# Editing a minibinder against orotidine 5'-phosphate decarboxylase

Target, the *Escherichia coli* enzyme: MTLTASSSSRAVTNSPVVVALDYHNRDDALAFVDKIDPRDCRLKVGKEMFTLFGPQFVRELQQRGFDIFLDLKFHDIPNTAAHAVAAAADLGVWMVNVHASGGARMMTAAREALVPFGKDAPLLIAVTVLTSMEASDLVDLGMTLSPADYAERLAALTQKCGLDGVVCSAQEAVRFKQVFGQEFKLVTPGIRPQGSEAGDQRRIMTPEQALSAGVDYMVIGRPVTQSVDPAQTLKAINASLQRSA

Starting binder, 70 residues: GDEEMDAMWARMTAAEQDELLGRLVRRLFMPEADGGGPLSAAERIRLWEIIERLDRALTKAQREEAEAAQ

Co-folded model of the target and the binder:
Amino acid sequence: MTLTASSSSRAVTNSPVVVALDYHNRDDALAFVDKIDPRDCRLKVGKEMFTLFGPQFVRELQQRGFDIFLDLKFHDIPNTAAHAVAAAADLGVWMVNVHASGGARMMTAAREALVPFGKDAPLLIAVTVLTSMEASDLVDLGMTLSPADYAERLAALTQKCGLDGVVCSAQEAVRFKQVFGQEFKLVTPGIRPQGSEAGDQRRIMTPEQALSAGVDYMVIGRPVTQSVDPAQTLKAINASLQRSA
Amino acid sequence: GDEEMDAMWARMTAAEQDELLGRLVRRLFMPEADGGGPLSAAERIRLWEIIERLDRALTKAQREEAEAAQ
């Protein structure tokens, strides 16, 4: 019997932290990543960075031990969305997302495309309403629902289609856990540690508050990536979450 | 060009269109799988544009088919 460490998921983390990478230079991104420990967080790669650096960049991050949230927000006809999530699954990513507003047929096709991957399938998450949208934006699109009501309707459709969860605000998390149950995953952007309160405060919570609200995964960007000591910042965040649990 | 692509698209069956979109999407994520080399950023941008253009054409055709069935 050959004992090899060839398992695809070598870096196991219990941390809910997903660090959002936002770089226009490949070497700068890797220099940052080399400062942090894959046991302390997962990483998010969005459409801009995927377009600039391609799937090989994702593989380099995975080779360093990180689970990857490939945040491309597919919004296509059902067959195209199915092809896209299957291709992302072949790349070995941890999480992939679609727009819930693409509808039930698209979301169902995406979920079905992952069935052959079994336990190796990424988590499939839907984006509901972008945090930048106001009620007037929805009226311009012919909607009569408030952003909150529309987000909840889309989350309900997402669960009905069998997806793993949604991207939502921390303010929505308590309600969504009550309505959709504890197994429906909530992924929340815009989380900032205490003492880093800058910029827009709408829908902003600390990691501890997000955890208390029921958030399963929290996306944290510049407070970690622009920290003087990102490794220590991550360890401090994770320590605080462990005591608040 | 884009006009030639639209003409080629219009001549394809639905099964051929689906297979083409699947290959294009897969090339975006797995460029080496069919013996090709890695894509440049410019090639990924162009490929993404092609995928989105064809997806929009299929969305439009589906909407027109649904309207005609009323």

The site combines a hydrophobic patch, including target Phe50, Leu72 and Phe74, with a more polar stretch from Asp76 to His83. The binder meets it with helices 2 and 3 and the loop between them. All structures and binding changes here come from a model's predictions, and none is measured.

## Phe29Trp

Q: What does a larger ring in helix 2 do?

A: Phe29Trp is predicted to bind worse than the starting design. Binder Phe29 nestles among target Phe50, Leu70, Leu72, Phe74, Ala87 and Ala88. Tryptophan reaches target Ala84 but loses Leu70, Ala87 and Ala88, and the binder shifts, suggesting the ring is too large for this pocket.

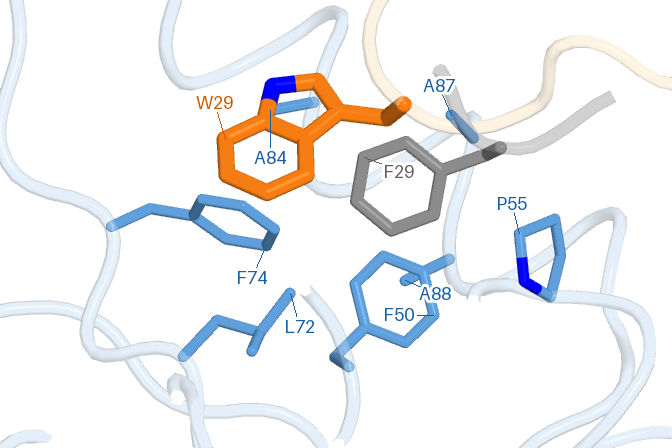
Phe29Trp, with the old side chain gray, the new one orange and target residues, including Phe50, Leu72 and Phe74, blue. Dashes in these pictures mark polar contacts in a single prediction; the discussion ignores those that don't recur across predictions.

## Glu52Asp + Asp55Tyr + Leu58Phe

Q: How does helix 3 take a shorter acid and two aromatic rings?

A: This mutant underperforms the start in silico. Binder Asp52 loses the salt bridge Glu52 makes with target Lys47. Tyr55 trades hydrogen bonds to target Thr80 and the Ile77 backbone for one to the His75 backbone, while Phe58 stays against target Ile77. The lost polar contacts may matter, but no edit is isolated.

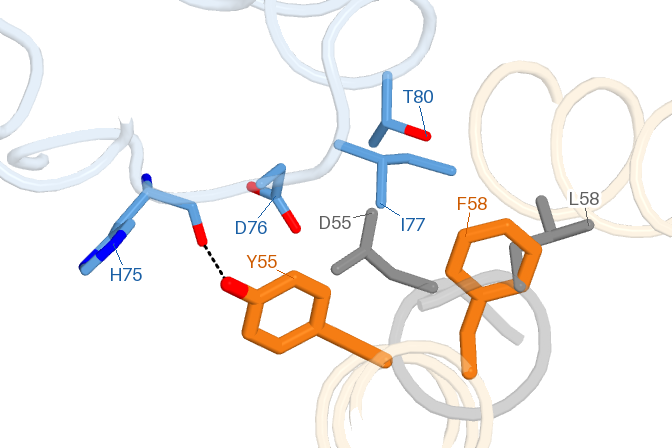
Asp55Tyr + Leu58Phe beside target His75, Asp76, Ile77 and Thr80.

## Leu21Glu + Arg44Phe

Q: What if helix 2 gains an acid and helix 3 loses an arginine?

A: Predicted affinity is far lower, and the model cannot place the binder reliably. In the start, binder Leu21 only grazes the target, whereas Arg44 hydrogen-bonds to the backbone of target Phe50, Thr51 and Leu52. A phenylalanine side chain cannot make those bonds, a plausible cost, though Glu21 may contribute.

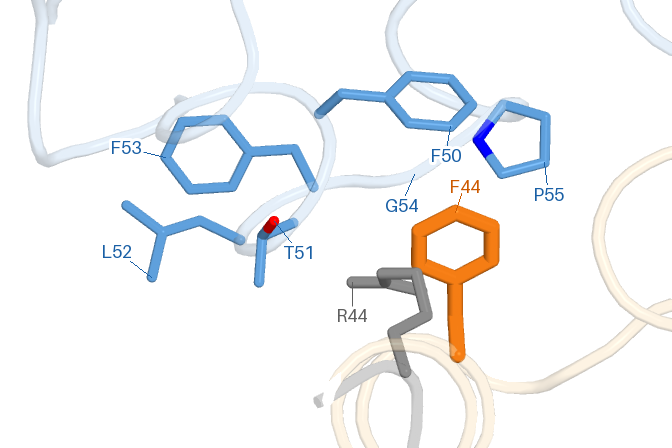
Arg44Phe with target residues Phe50 through Pro55.

## Ala41Ser + Asp55Lys + Leu58Val

Q: What follows a charge reversal and two milder edits in helix 3?

A: The mutant is far less likely to bind, by the model, and its position is uncertain. The original residues touch the target at Leu52 (binder Ala41) and around Ile77 (binder Asp55 and Leu58). Disturbing both areas may be too much, but there are no dependable new contacts to judge by.

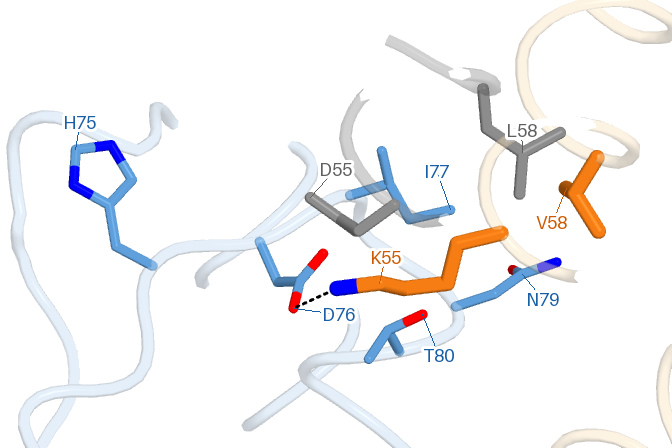
Asp55Lys + Leu58Val with target Asp76, Ile77, Asn79 and Thr80.

## Leu21Arg + Pro31Phe + Asp55Arg

Q: How do two arginines and an aromatic loop residue fare?

A: Together they are predicted to be very harmful, so the start remains the running best. No trustworthy binding arrangement emerges. The edits replace binder Pro31, which rests on target Pro55, and Asp55, which bonds to target Thr80, while adding charge at position 21. Any of these could be responsible.

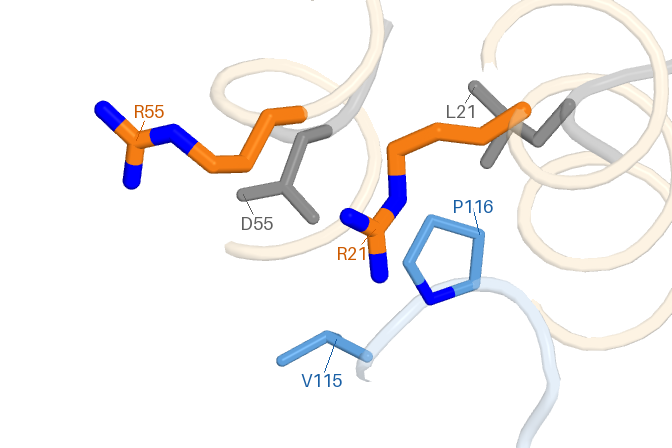
Asp55Arg + Leu21Arg, with the old binder laid onto the new pose and target Val115 and Pro116 drawn.

## Met30Arg + Glu32Asp

Q: What happens when the loop's charges are rearranged?

A: Predicted affinity is about the same, and the edits are not kept. Binder Met30 lies against target Asp90 and Leu91; Arg30 forms a salt bridge with Asp90 but approaches the target's positive Arg59. The shorter Asp32 loses the hydrogen bond to target Gln56. Gains and losses may cancel.

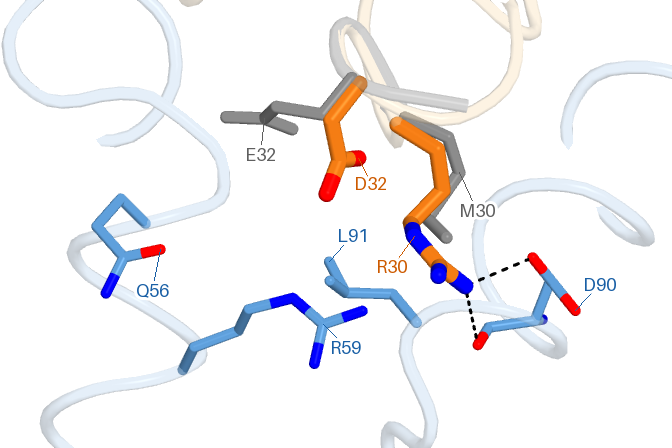
Met30Arg + Glu32Asp near target Gln56, Arg59, Asp90 and Leu91.

## Val25Met + Asp55Lys

Q: What does lysine at 55 do alongside a longer residue at 25?

A: This pair is predicted to bind worse. Binder Met25 keeps valine's contacts with target His83 and Ala84. Lys55 replaces a like-charge pairing with a salt bridge to target Asp76, but gives up the hydrogen bonds to Thr80 and the Ile77 backbone. Those bonds may outweigh charge matching, though Met25 could share the blame.

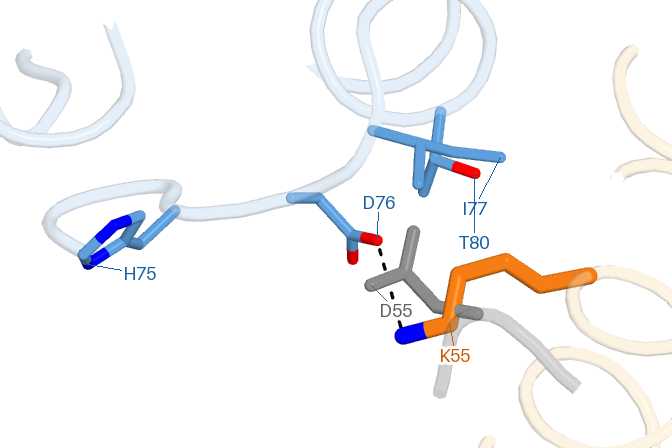
Asp55Lys facing target His75, Asp76, Ile77 and Thr80.

## Ser40Thr + Thr59Glu

Q: What comes of editing the margins of the interface?

A: Ser40Thr + Thr59Glu outperforms the start in silico and becomes the running best. Binder loop position 40 has no lasting target contact either way. In helix 3, Glu59 lies against target Ile77, which threonine only brushes, and binder Trp48 gains contact with target Leu72. Glutamate's longer reach may help, although the edits are not separated.

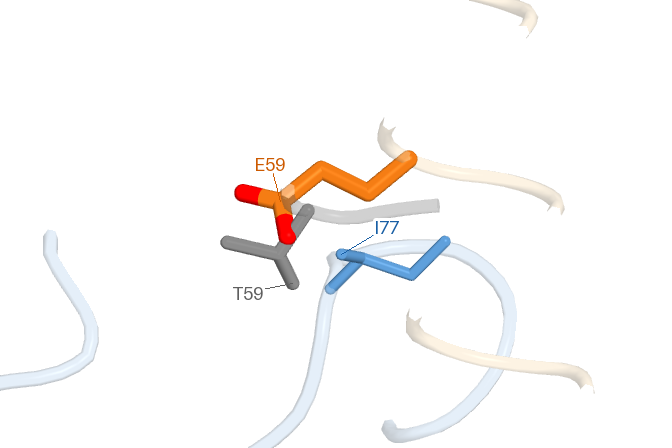
Thr59Glu next to target Ile77.

## Met5Leu + Thr13Asn + Met30Asn

Q: How do two edits away from the site combine with a polar residue at 30?

A: Predicted affinity is higher than the running best's, and all three are carried forward. Binder positions 5 and 13 stay off the target. Met30 contacts target Arg59, Asp90 and Leu91, while Asn30 merely skims Arg59. The contacts do not explain the gain.

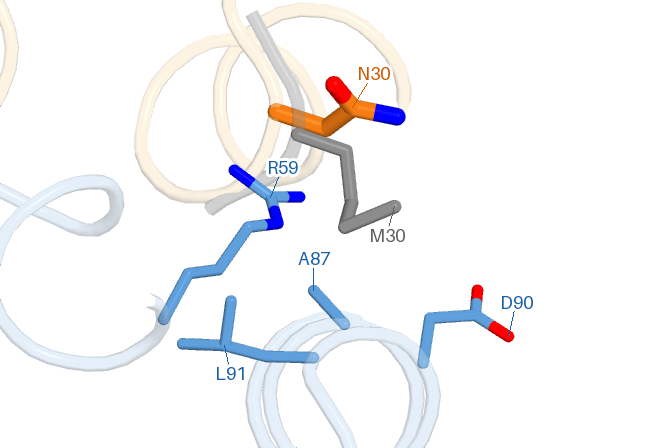
Met30Asn with target Arg59, Ala87, Asp90 and Leu91.

## Asp55His

Q: What happens when position 55 changes alone?

A: Asp55His is predicted to bind far worse. Histidine hydrogen-bonds to target Asp76 but loses aspartate's bonds to Thr80 and the Ile77 backbone, and binder Asp18 loses its bonds to target His83. As with the tyrosine, lysine and arginine mutants, the result suggests this spot suits a short hydrogen-bond acceptor despite the neighbouring acid.

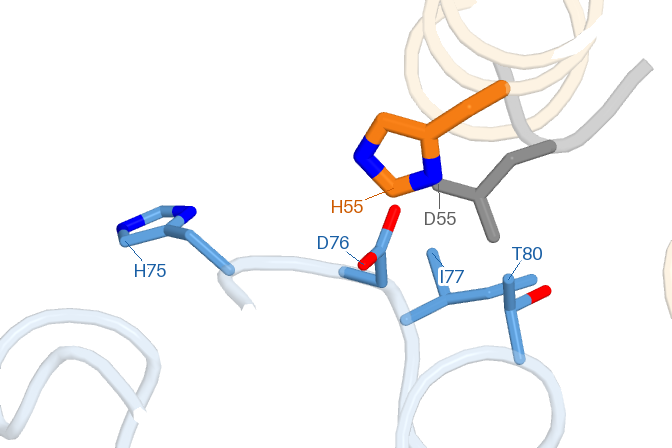
Asp55His among target His75, Asp76, Ile77 and Thr80.

## Glu59Trp

Q: How does a bulky aromatic do at position 59?

A: Glu59Trp is predicted to be harmful. Both side chains lean on target Ile77, so the ring finds no new partner. Elsewhere, binder Leu21 leaves target Thr80 and binder Glu52 parts from target Lys47. The bulk may disturb how the helices sit.

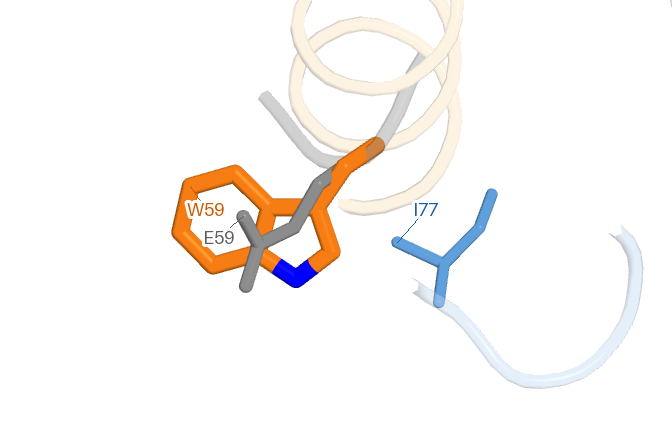
Glu59Trp beside target Ile77.

## Glu32Asp + Gln62Ile

Q: What about a shorter loop acid with a hydrophobic residue late in helix 3?

A: The pair is predicted to be harmless but no better, and is dropped. Binder Asp32 gains a salt bridge to target Arg59, while Ile62, like glutamine, hardly reaches target Ile77. An extra salt bridge need not raise predicted affinity.

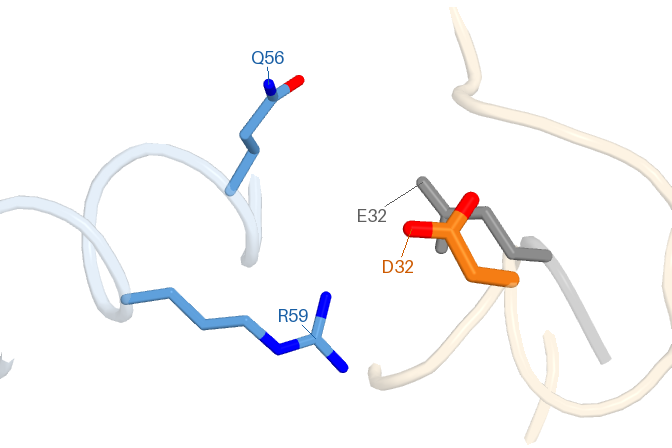
Glu32Asp near target Gln56 and Arg59.

## Gln17Leu

Q: What is the effect of a leucine early in helix 2?

A: Gln17Leu is predicted to be helpful and joins the running best. Neither residue holds a target contact. However, binder Leu21 now meets target Asn79 and His83, and binder Leu58 meets Asn79, while the salt bridge from binder Glu52 to target Lys47 disappears. The effect seems indirect, perhaps through the seating of helix 2.

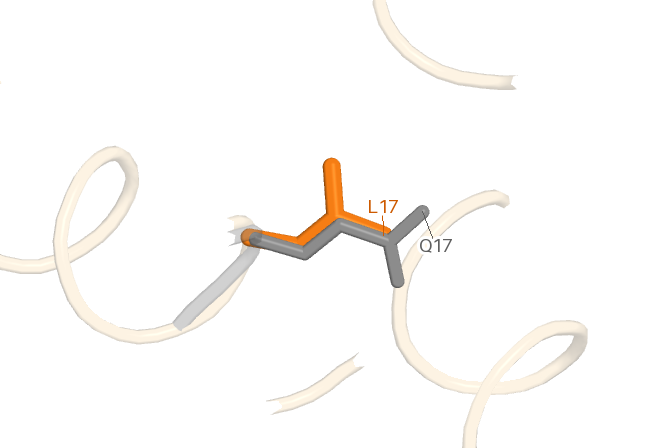
Gln17Leu, with no target residue close enough to draw.

## Asp18Thr + Ala41Leu

Q: What if helix 2 loses an acid while helix 3 gains bulk?

A: The mutant underperforms the running best in silico by a wide margin. Binder Asp18 hydrogen-bonds to target Asn79 and His83, whereas Thr18 scarcely reaches His83. Leu41 still touches target Leu52, but nearby binder Arg44 loses its bond to the target Phe50 backbone. Either edit could account for the drop.

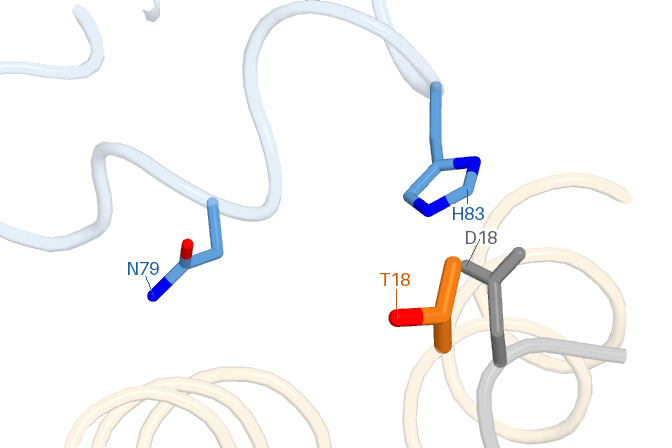
Asp18Thr with target Asn79 and His83.

## Val25Leu + Pro38Gly + Ile45Glu

Q: How do edits spread over both contact helices and their loop fare?

A: By the model, this mutant is about as likely to bind, and the running best stands. Binder Leu25 retains contact with target His83 and Ala84, and position 38 stays marginal. Glu45 largely loses isoleucine's contact with target Thr51, but binder Trp48 gains a hydrogen bond there, possibly compensating.

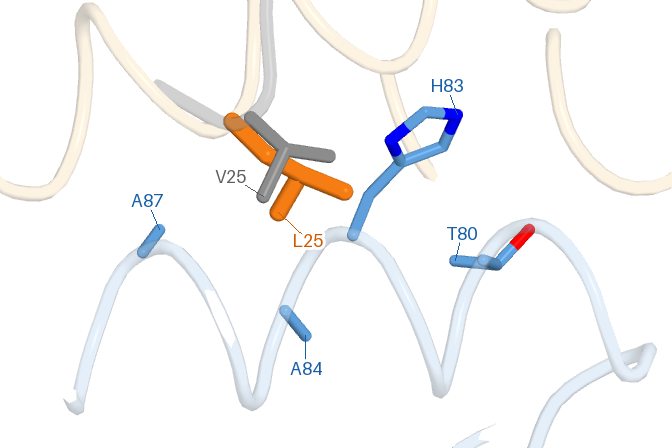
Val25Leu beside target Thr80, His83, Ala84 and Ala87.

## Met5Leu + Thr13Asn + Gln17Leu + Met30Asn + Ser40Thr + Thr59Glu

The overall best carries these six edits and is predicted to bind far better than the start, with a confidently modelled interface.

Final binder: GDEELDAMWARMNAAELDELLGRLVRRLFNPEADGGGPLTAAERIRLWEIIERLDRALEKAQREEAEAAQ

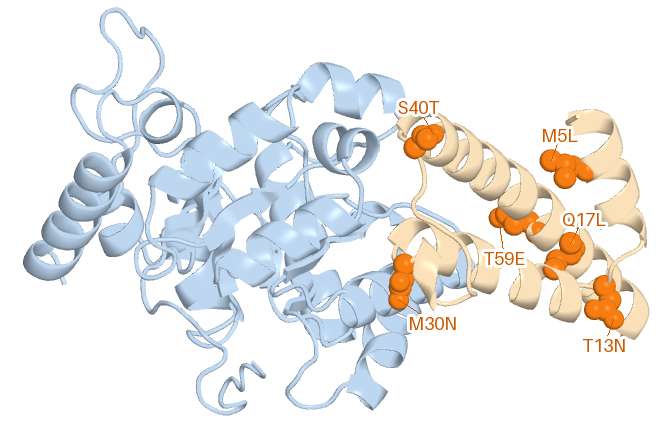
The final complex, with the target pale blue, the binder pale orange and side chains that differ from the start as orange spheres.

## What this target wants

The predictions favor phenylalanine at binder position 29, in the pocket around target Phe50, Leu72 and Phe74, and aspartate at 55, bonded to target Thr80. Single edits support both. Combined edits also point to keeping binder Asp18 for target Asn79 and His83, and binder Arg44 for the target backbone from Phe50 to Leu52.

Around these, the modelled interface uses aliphatic binder residues at 21, 25 and 58, and favors glutamate over tryptophan at 59, against target Ile77. Leucine at binder position 17 is favored even without direct contact.

The predictions argue against enlarging the ring at binder position 29, or trading the hydrogen bonds at 55 for a charge match with target Asp76.